# Antibody swaps against a Pseudonocardia monooxygenase

The target is antibiotic biosynthesis monooxygenase from Pseudonocardia: MICAVVTYRVRPGREDEAVTLFGELTAASAQEPGCLTFRVHRSEEDPQEFLLYERYRDDAGLEAHRSSEHFTTLAVNGLFPLLESREPRLYRPLPDQRSQT

The starting antibody Fv, numbered sequentially along each chain: VH: EVQLVESGGGLVQPGRSLRLSCAASGFKFSNYDMHWVRQAPGKGLEWVSGIGILRGSTDYADSVKGRFTISRDNAKNSLYLQMNSLRAEDTALYYCAKGLEWVSIKLIILDYWGQGTLVTVSS VL: DIQMTQSPSSLSASVGDRVTITCRASQSIKNYLNWFQHKPGKAPKLLIYGASILQSGVPSRFSGSGSGTDFTLTISSLQPEDFATYYCQQYKLGAPTTFGQGTKLEIK

Co-folded model of the target and the binder:
């Protein structure tokens, strides 16, 4: 399993357009066999800032997402022109520590 | 400022090997898919190979499969192309190019290119 | 493979002219098309991606249009620094990326 946390900062005045695209991207990403979680959040403090929390089965799942038609259309050609910045970070889960016994 | 500096080109006989290097700076190299593109004399541009940010993520043009190997060293911010069994038709100016951050090697949008390094394969 | 054919192969134009360069794909590539400018002795420069999205730092006199098989790069008012060879490139998913043969633009 691999986790991606992506911060998007949307240009002023383009936030509503971005919200529409985030909704479409979420819906399409949820159909990917390798996408376990895809959640978009808006900052309480800064209406231009969005946080994406994504979980993929493995590296192949993340690669399938990054190379998909919906990512090309909605993210690369849609969202990216609306952004001031984006900052992706990758994480691997630690050994299952929530294994409550 | 993004910089990509290719090196390792030269004159080499058919059947021999050559290794190209690309030194990158001005961006977080480990977050970007990287590519090689070449231009033969008097010809257009041809994509050669790409390497992704995830292990095992490589792709090659059919014309170089089995002969060329792309690799990267994120600690050294460096991209490499090992070219084996060189042929006259591999003669070209070889460019190092970067993709967009986190965009797959399959979505070939190359926003920054180096100046290129010339490879001449001649007997 | 998807073949990309550019027209014209070369042209001459004067400063201030409106210039149009076309690119045709052998099959539909939707809007998955890039335009590059390449000057002798320089690195290629991305102008437009996604057929019509202007790359950051590229002058607004450049624009792209089209979808499917027919695409156009337009320079609305030609400047002396715009003499170059221009390439289109398709990046349709599921096919190897390919470039057009180039269009050489010479300034009169």
């Amino acid at each position: 399993m691999i986790c991606a946390v992506v911060t998007y900062r949307v240009r002023p005045g383009r936030e509503d357009e971005a919200v529409t695209l985030f909704g479409e991207l979420t819906a399409a990403s949820a159909q990917e066999p390798g996408c376990l979680t895809f959640r978009v959040h808006r900052s309480e403090e800064d209406p231009q800032e969005f946080l994406l929390y994504e979980r993929y089965r493995d590296d192949a799942g993340l690669e399938a997402h990054r190379s998909s038609e919906h990512f090309t259309t909605l993210a690369v050609n849609g969202l990216f022109p609306l952004l001031e910045s984006r900052e992706p970070r990758l994480y691997r889960p630690l050994p299952d520590q929530r294994s409550q016994t | 400022e993004v910089q990509l500096v290719e090196s390792g080109g030269g004159l080499v006989q058919p059947g021999r090997s050559l290794r190209l290097s690309c030194a990158a700076s001005g961006f977080k190299f480990s977050n970007y898919d990287m590519h090689w593109v070449r231009q033969a004399p008097g010809k257009g541009l041809e994509w050669v190979s790409g390497i992704g940010i995830l292990r095992g993520s490589t792709d090659y043009a059919d014309s170089v499969k089995g002969r060329f190997t792309i690799s990267r060293d994120n600690a050294k911010n460096s991209l490499y192309l090992q070219m084996n069994s060189l042929r006259a038709e591999d003669t070209a100016l070889y460019y190092c190019a970067k993709g967009l951050e986190w965009v797959s090697i399959k979505l070939i949008i190359l926003d920054y290119w180096g100046q290129g390094t010339l490879v001449t394969v001649s007997s | 493979d998807i073949q990309m054919t550019q027209s014209p192969s070369s042209l001459s134009a004067s400063v201030g002219d409106r210039v149009t360069i076309t690119c045709r794909a052998s099959q539909s590539i939707k809007n998955y098309l890039n335009w590059f400018q390449h000057k002798p002795g320089k690195a290629p420069k991305l102008l437009i991606y996604g057929a019509s999205i202007l790359q950051s730092g590229v002058p607004s006199r450049f624009s792209g249009s089209g979808s499917g098989t027919d695409f156009t790069l337009t320079i609305s008012s030609l400047q002396p620094e715009d003499f170059a060879t221009y390439y289109c490139q398709q990046y349709k998913l599921g096919a190897p990326t390919t470039f057009g043969q180039g269009t050489k633009l010479e300034i009169k």

Every structure and binding outcome here is a prediction, with no measured affinity behind it.

## Around target E63, S67 and E69

How would you characterise light-chain L93N, which replaces a CDR-L3 leucine resting on target S67 and E69?

Prediction: unchanged binding. Asparagine hydrogen-bonds to the S67 backbone, perhaps offsetting the lost packing. The starting Fv remains the working design.

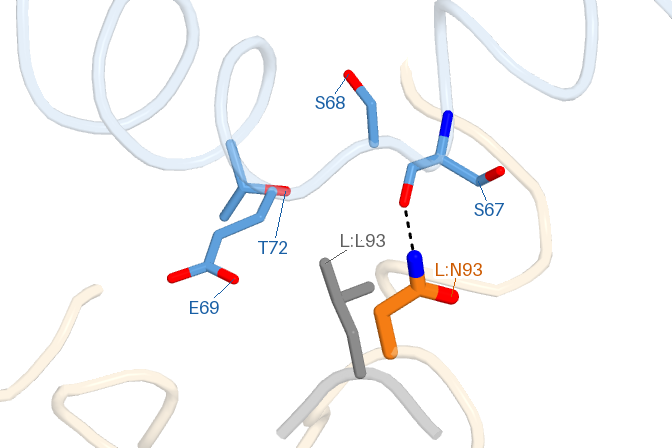
Light-chain L93N beside target S67, S68, E69 and T72, with the old side chain gray, the new one orange and target residues blue. Only one of the repeated predictions is pictured each time, with dashes for its possible hydrogen bonds; the discussion ignores those that don't recur across predictions.

Heavy-chain S57, in CDR-H2, only grazes target E63. Is S57E better, worse or a tie?

Prediction: a tie. Glutamate forms a salt bridge with target R66 but sits near negative E63, and heavy-chain D33 loses its own bridge to R66. These effects may cancel, and S57 stays.

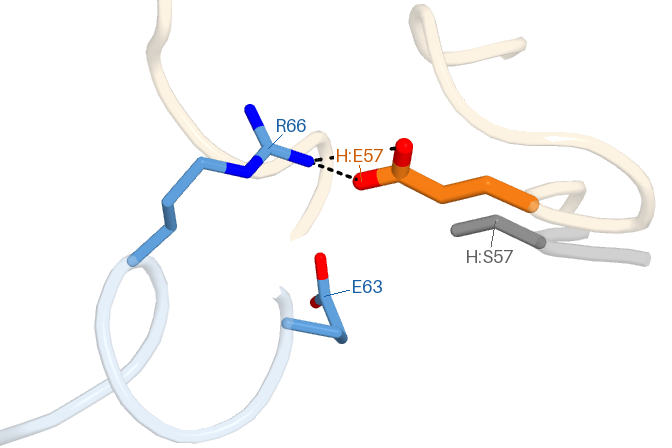
Heavy-chain S57E with target E63 and R66.

Does light-chain L93K, again removing the leucine against target S67 and E69, compromise binding relative to the working design?

Prediction: no, it matches it. Lysine packs against S67 and hydrogen-bonds to its backbone, without bridging to E69. The position seems tolerant, and the swap is left behind.

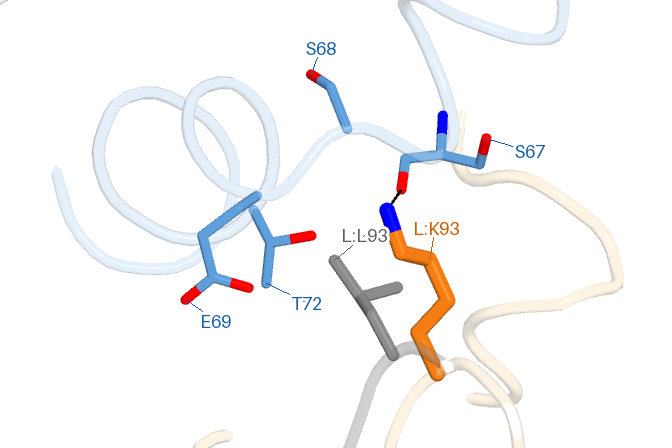
Light-chain L93K with target S67, S68, E69 and T72.

What is the outcome of heavy-chain S57I, at the serine that skims target E63?

Prediction: unchanged binding. Isoleucine rests against E63, but a nonpolar contact with a charged residue probably offers little. Serine stays.

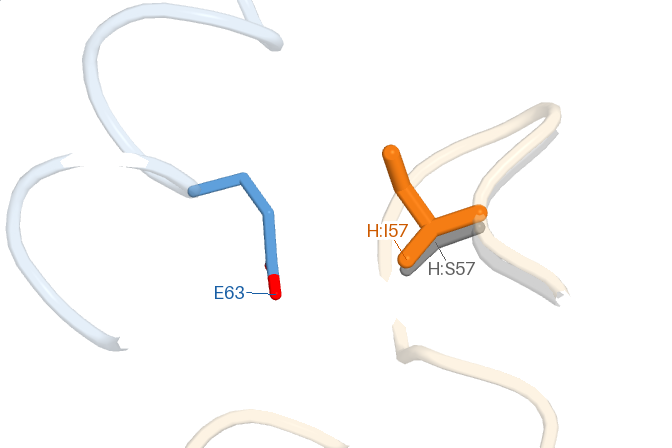
Heavy-chain S57I with target E63.

Light-chain K30, in CDR-L1, forms a salt bridge with target E69. Which tag fits K30R: better, worse or tie?

Prediction: tie. Arginine preserves the charge and the bridge, so either side chain appears to serve. K30 stays.

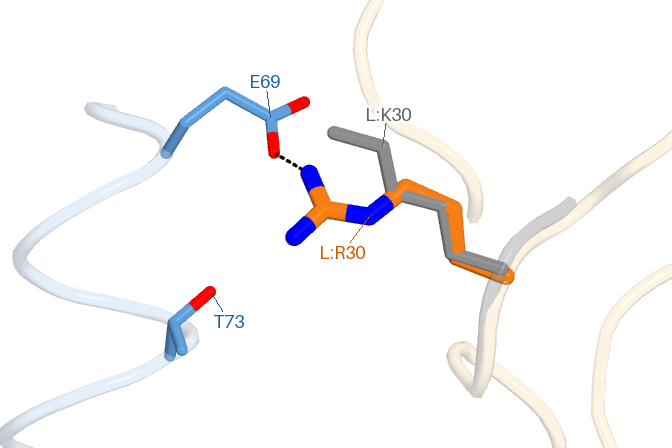
Light-chain K30R with target E69 and T73.

## CDR-H3 and the neighbouring loops

Does heavy-chain L54N + V103W with light-chain Y32T + G50H compromise binding? On the target, L54 touches D59 and L62, while V103 touches V76 and F80 and hydrogen-bonds through the backbone with R66. Y32 lies against E69 and T72, hydrogen-bonding to E69, and G50 grazes N77.

Prediction: yes, severely. The mutant cannot be placed reliably on the target and is discarded. Crowding by tryptophan or lost leucine and tyrosine contacts could contribute, but no swap is isolated.

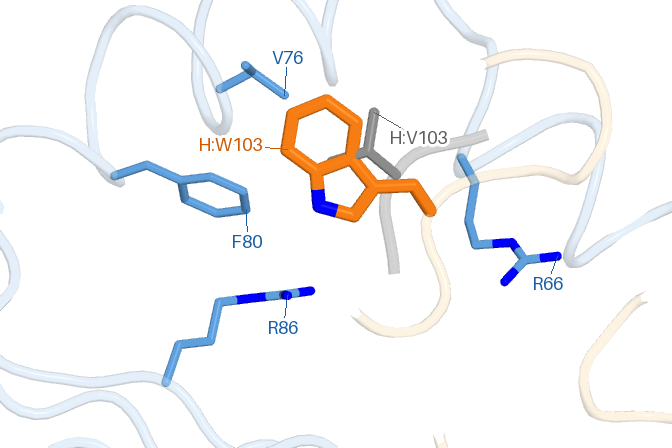
Heavy-chain V103W with target R66, V76, F80 and R86.

Heavy-chain S104, in CDR-H3, hydrogen-bonds to target E63 and lies against R66 and S67. How would you describe the effect of S104D?

Prediction: impaired binding. No dependable pose emerges. Aspartate likely replaces a hydrogen-bond donor with a charge that E63 repels, so serine stays.

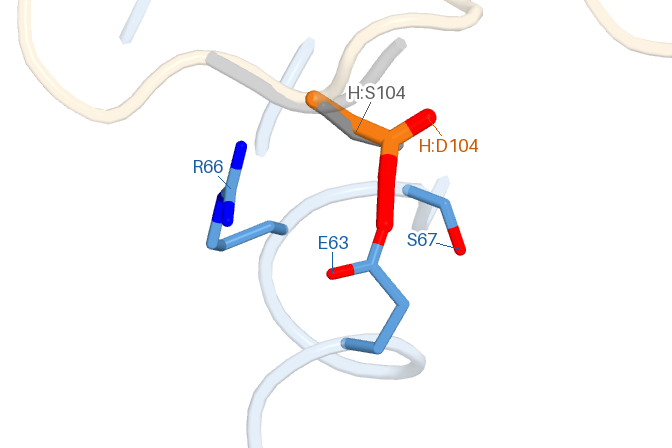
Heavy-chain S104D with target E63, R66 and S67.

Is heavy-chain I105K with light-chain K92Y + L93N + P96G better, worse or a tie? I105 brushes target E63, L93 touches S67 and E69, and K92 and P96 have no lasting target contact.

Prediction: better, and all four swaps enter the working design. K105 still only brushes E63, and the three new light-chain residues make no lasting contact. Elsewhere, heavy-chain W102 gains packing against target V6 and F71, while light-chain Y32 loses its hydrogen bond to E69. The benefit may come from resettled loops. L93N tied alone, and no single swap can take the credit.

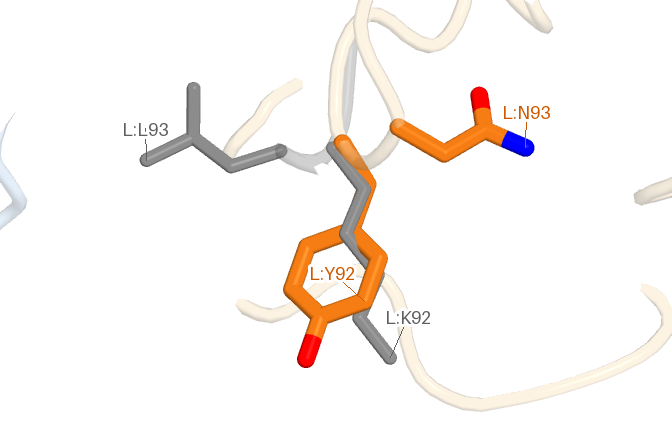
Light-chain L93N and K92Y, with the old binder laid onto the new pose and no target residue close enough to draw.

Does heavy-chain L100V + V103I + L107V with light-chain Y49S weaken the working design? L100 grazes target V76 and R86, V103 holds R66, V76 and F80, L107 touches S67, and the framework residue Y49 rests on V76.

Prediction: yes, greatly. I103 still meets V76 and F80, but the backbone hydrogen bond to R66 is gone. V100 and S49 are out of contact, and V107 only skims the target. Shortening three side chains together may leave the interface underpacked. None of these swaps is kept.

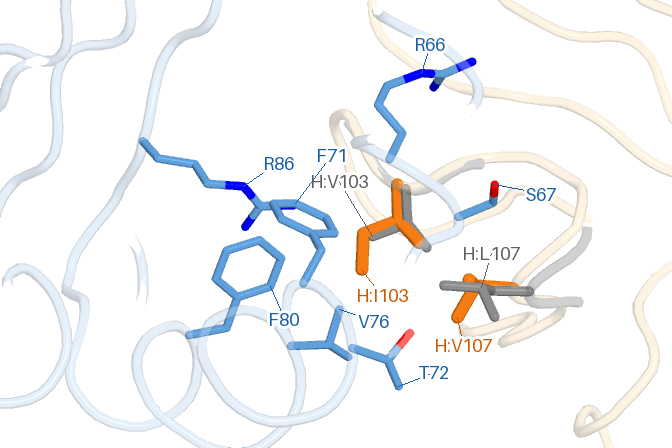
Heavy-chain V103I and L107V with target R66, S67, F71, T72, V76, F80 and R86.

## The CDR-H2 edge

Heavy-chain L54 sits against target D59 and L62. How would you characterise L54Y?

Prediction: greatly impaired binding. Tyrosine keeps D59 but loses L62, and heavy-chain W102 and L107 lose target V6 and S67 respectively. The larger ring may fit poorly and shift the neighbouring loop. Leucine stays.

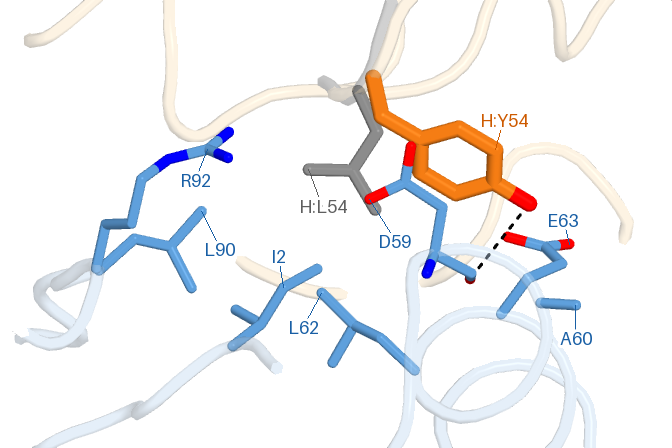
Heavy-chain L54Y with target I2, D59, A60, L62, E63, L90 and R92.

## Along the target's helical face

Which tag suits heavy-chain L107S + I109L with light-chain Y32P + G50A: better, worse or tie? L107 touches target S67 and Y32 touches T72, while I109 grazes V76 and G50 grazes N77.

Prediction: much worse. S107 hydrogen-bonds to T72, P32 and A50 both meet N77, and L109 has no lasting contact. Heavy-chain W102 loses target V6 and F71, suggesting that the new peripheral contacts cannot make up for poorer central packing. The mutant is dropped.

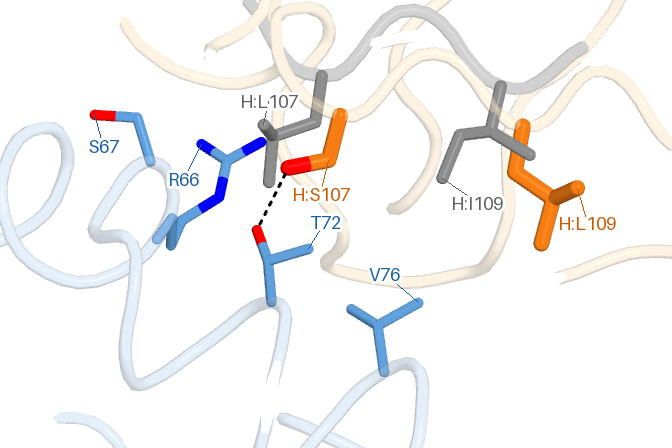
Heavy-chain L107S and I109L with target R66, S67, T72 and V76.

Does heavy-chain S57K + S104P with light-chain K30R + A95P compromise binding? S104 hydrogen-bonds to target E63 and touches R66 and S67, K30 bridges to E69, and neither S57 nor A95 holds a contact in this design.

Prediction: yes, severely, so the working design stands. R30 keeps the bridge, and K57 and P95 stay clear of the target. P104 retains only R66 and cannot donate a hydrogen bond to E63. Given S104D, proline here is a plausible cause, though it is not tested alone.

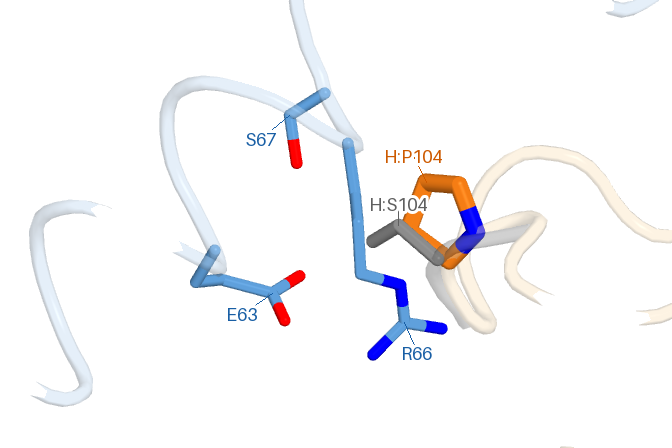
Heavy-chain S104P with target E63, R66 and S67.

## The CDR-H3 tip and base

What is the outcome of heavy-chain V103A? The valine packs against target V76 and F80 and has a backbone hydrogen bond with R66.

Prediction: impaired binding. Alanine preserves the hydrogen bond but reaches neither nonpolar residue. Valine's extra bulk seems to matter, and it stays.

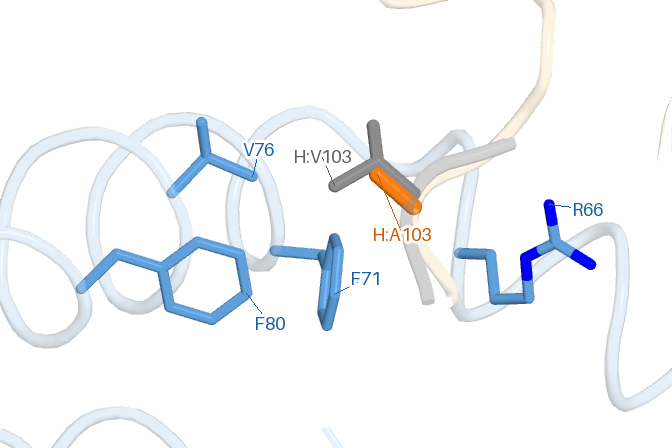
Heavy-chain V103A with target R66, F71, V76 and F80.

Heavy-chain G99, at the base of CDR-H3, has no lasting target contact. Is G99N better, worse or a tie?

Prediction: better, and N99 joins the working design. It makes no lasting contact either, but heavy-chain E101 trades a backbone hydrogen bond with target R86 for a salt bridge, and packs against F80 instead of P88. Heavy-chain W102 also reaches R86, while L54 loses target L62. Replacing flexible glycine may favor a loop shape that presents E101 and W102 better.

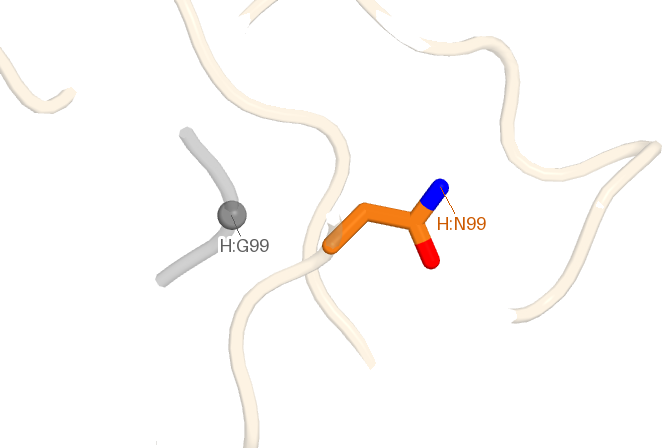
Heavy-chain G99N, with no target residue close enough to draw.

Does heavy-chain E101W + V103E + L107H with light-chain Y49H compromise binding? E101 bridges to target R86 and touches F80, V103 now rests on F71, L107 on S67, and Y49 on T72.

Prediction: yes, severely. No reliable pose is found, and the mutant is discarded. Removing the salt bridge and putting a charge beside F71 are plausible causes, but the four swaps cannot be separated.

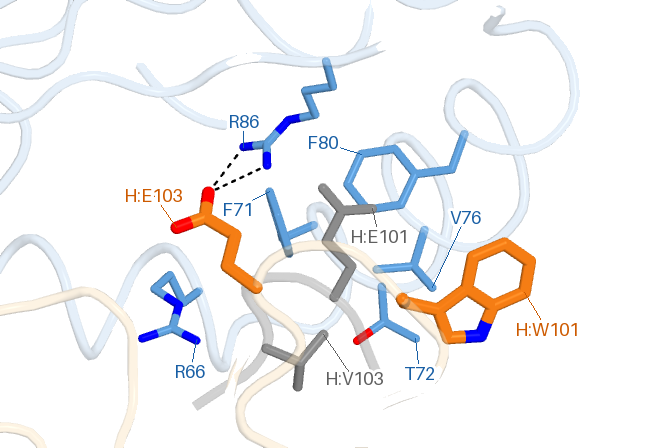
Heavy-chain E101W and V103E with target R66, F71, T72, V76, F80 and R86.

## What the target wants

The best design carries heavy-chain G99N + I105K and light-chain K92Y + L93N + P96G. It has a confidently modelled interface and is predicted to bind far better than the start.

Its sequence is: VH: EVQLVESGGGLVQPGRSLRLSCAASGFKFSNYDMHWVRQAPGKGLEWVSGIGILRGSTDYADSVKGRFTISRDNAKNSLYLQMNSLRAEDTALYYCAKNLEWVSKKLIILDYWGQGTLVTVSS VL: DIQMTQSPSSLSASVGDRVTITCRASQSIKNYLNWFQHKPGKAPKLLIYGASILQSGVPSRFSGSGSGTDFTLTISSLQPEDFATYYCQQYYNGAGTTFGQGTKLEIK

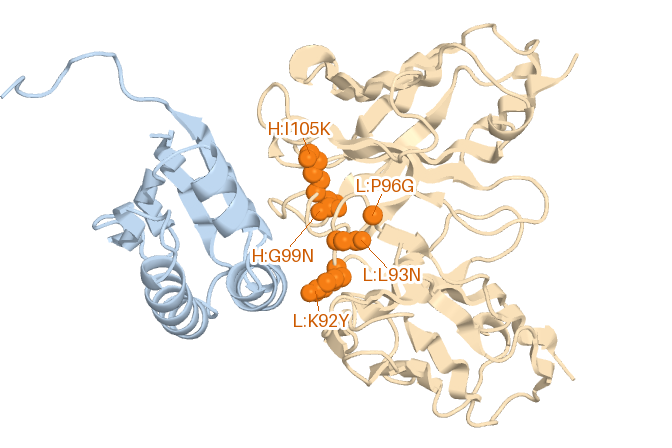
The whole final complex, with the target pale blue, the binder pale orange and side chains that differ from the start as orange spheres.

The predictions favor an interface carried by heavy-chain CDR-H3. W102, never swapped, spreads a large aromatic side chain across target R66, F71, R86, P88 and L90. Position 103 suits a compact nonpolar valine, here against F71, and position 104 a small, neutral hydrogen-bond donor facing E63. Acidic heavy-chain D33 and E101 pair with target R66 and R86, and leucine suits position 54 beside D59.

Heavy-chain 57 and light-chain 30 and 93 tolerate the swaps tried singly, without predicted gain. Positions that make little direct contact deserve attention, as heavy-chain N99 shows, probably because they shape the loops.

The predictions argue against aspartate at heavy-chain 104, alanine at 103 and tyrosine at 54. They also disfavor replacing several contacting residues at once, which fares far worse in every such mutant here.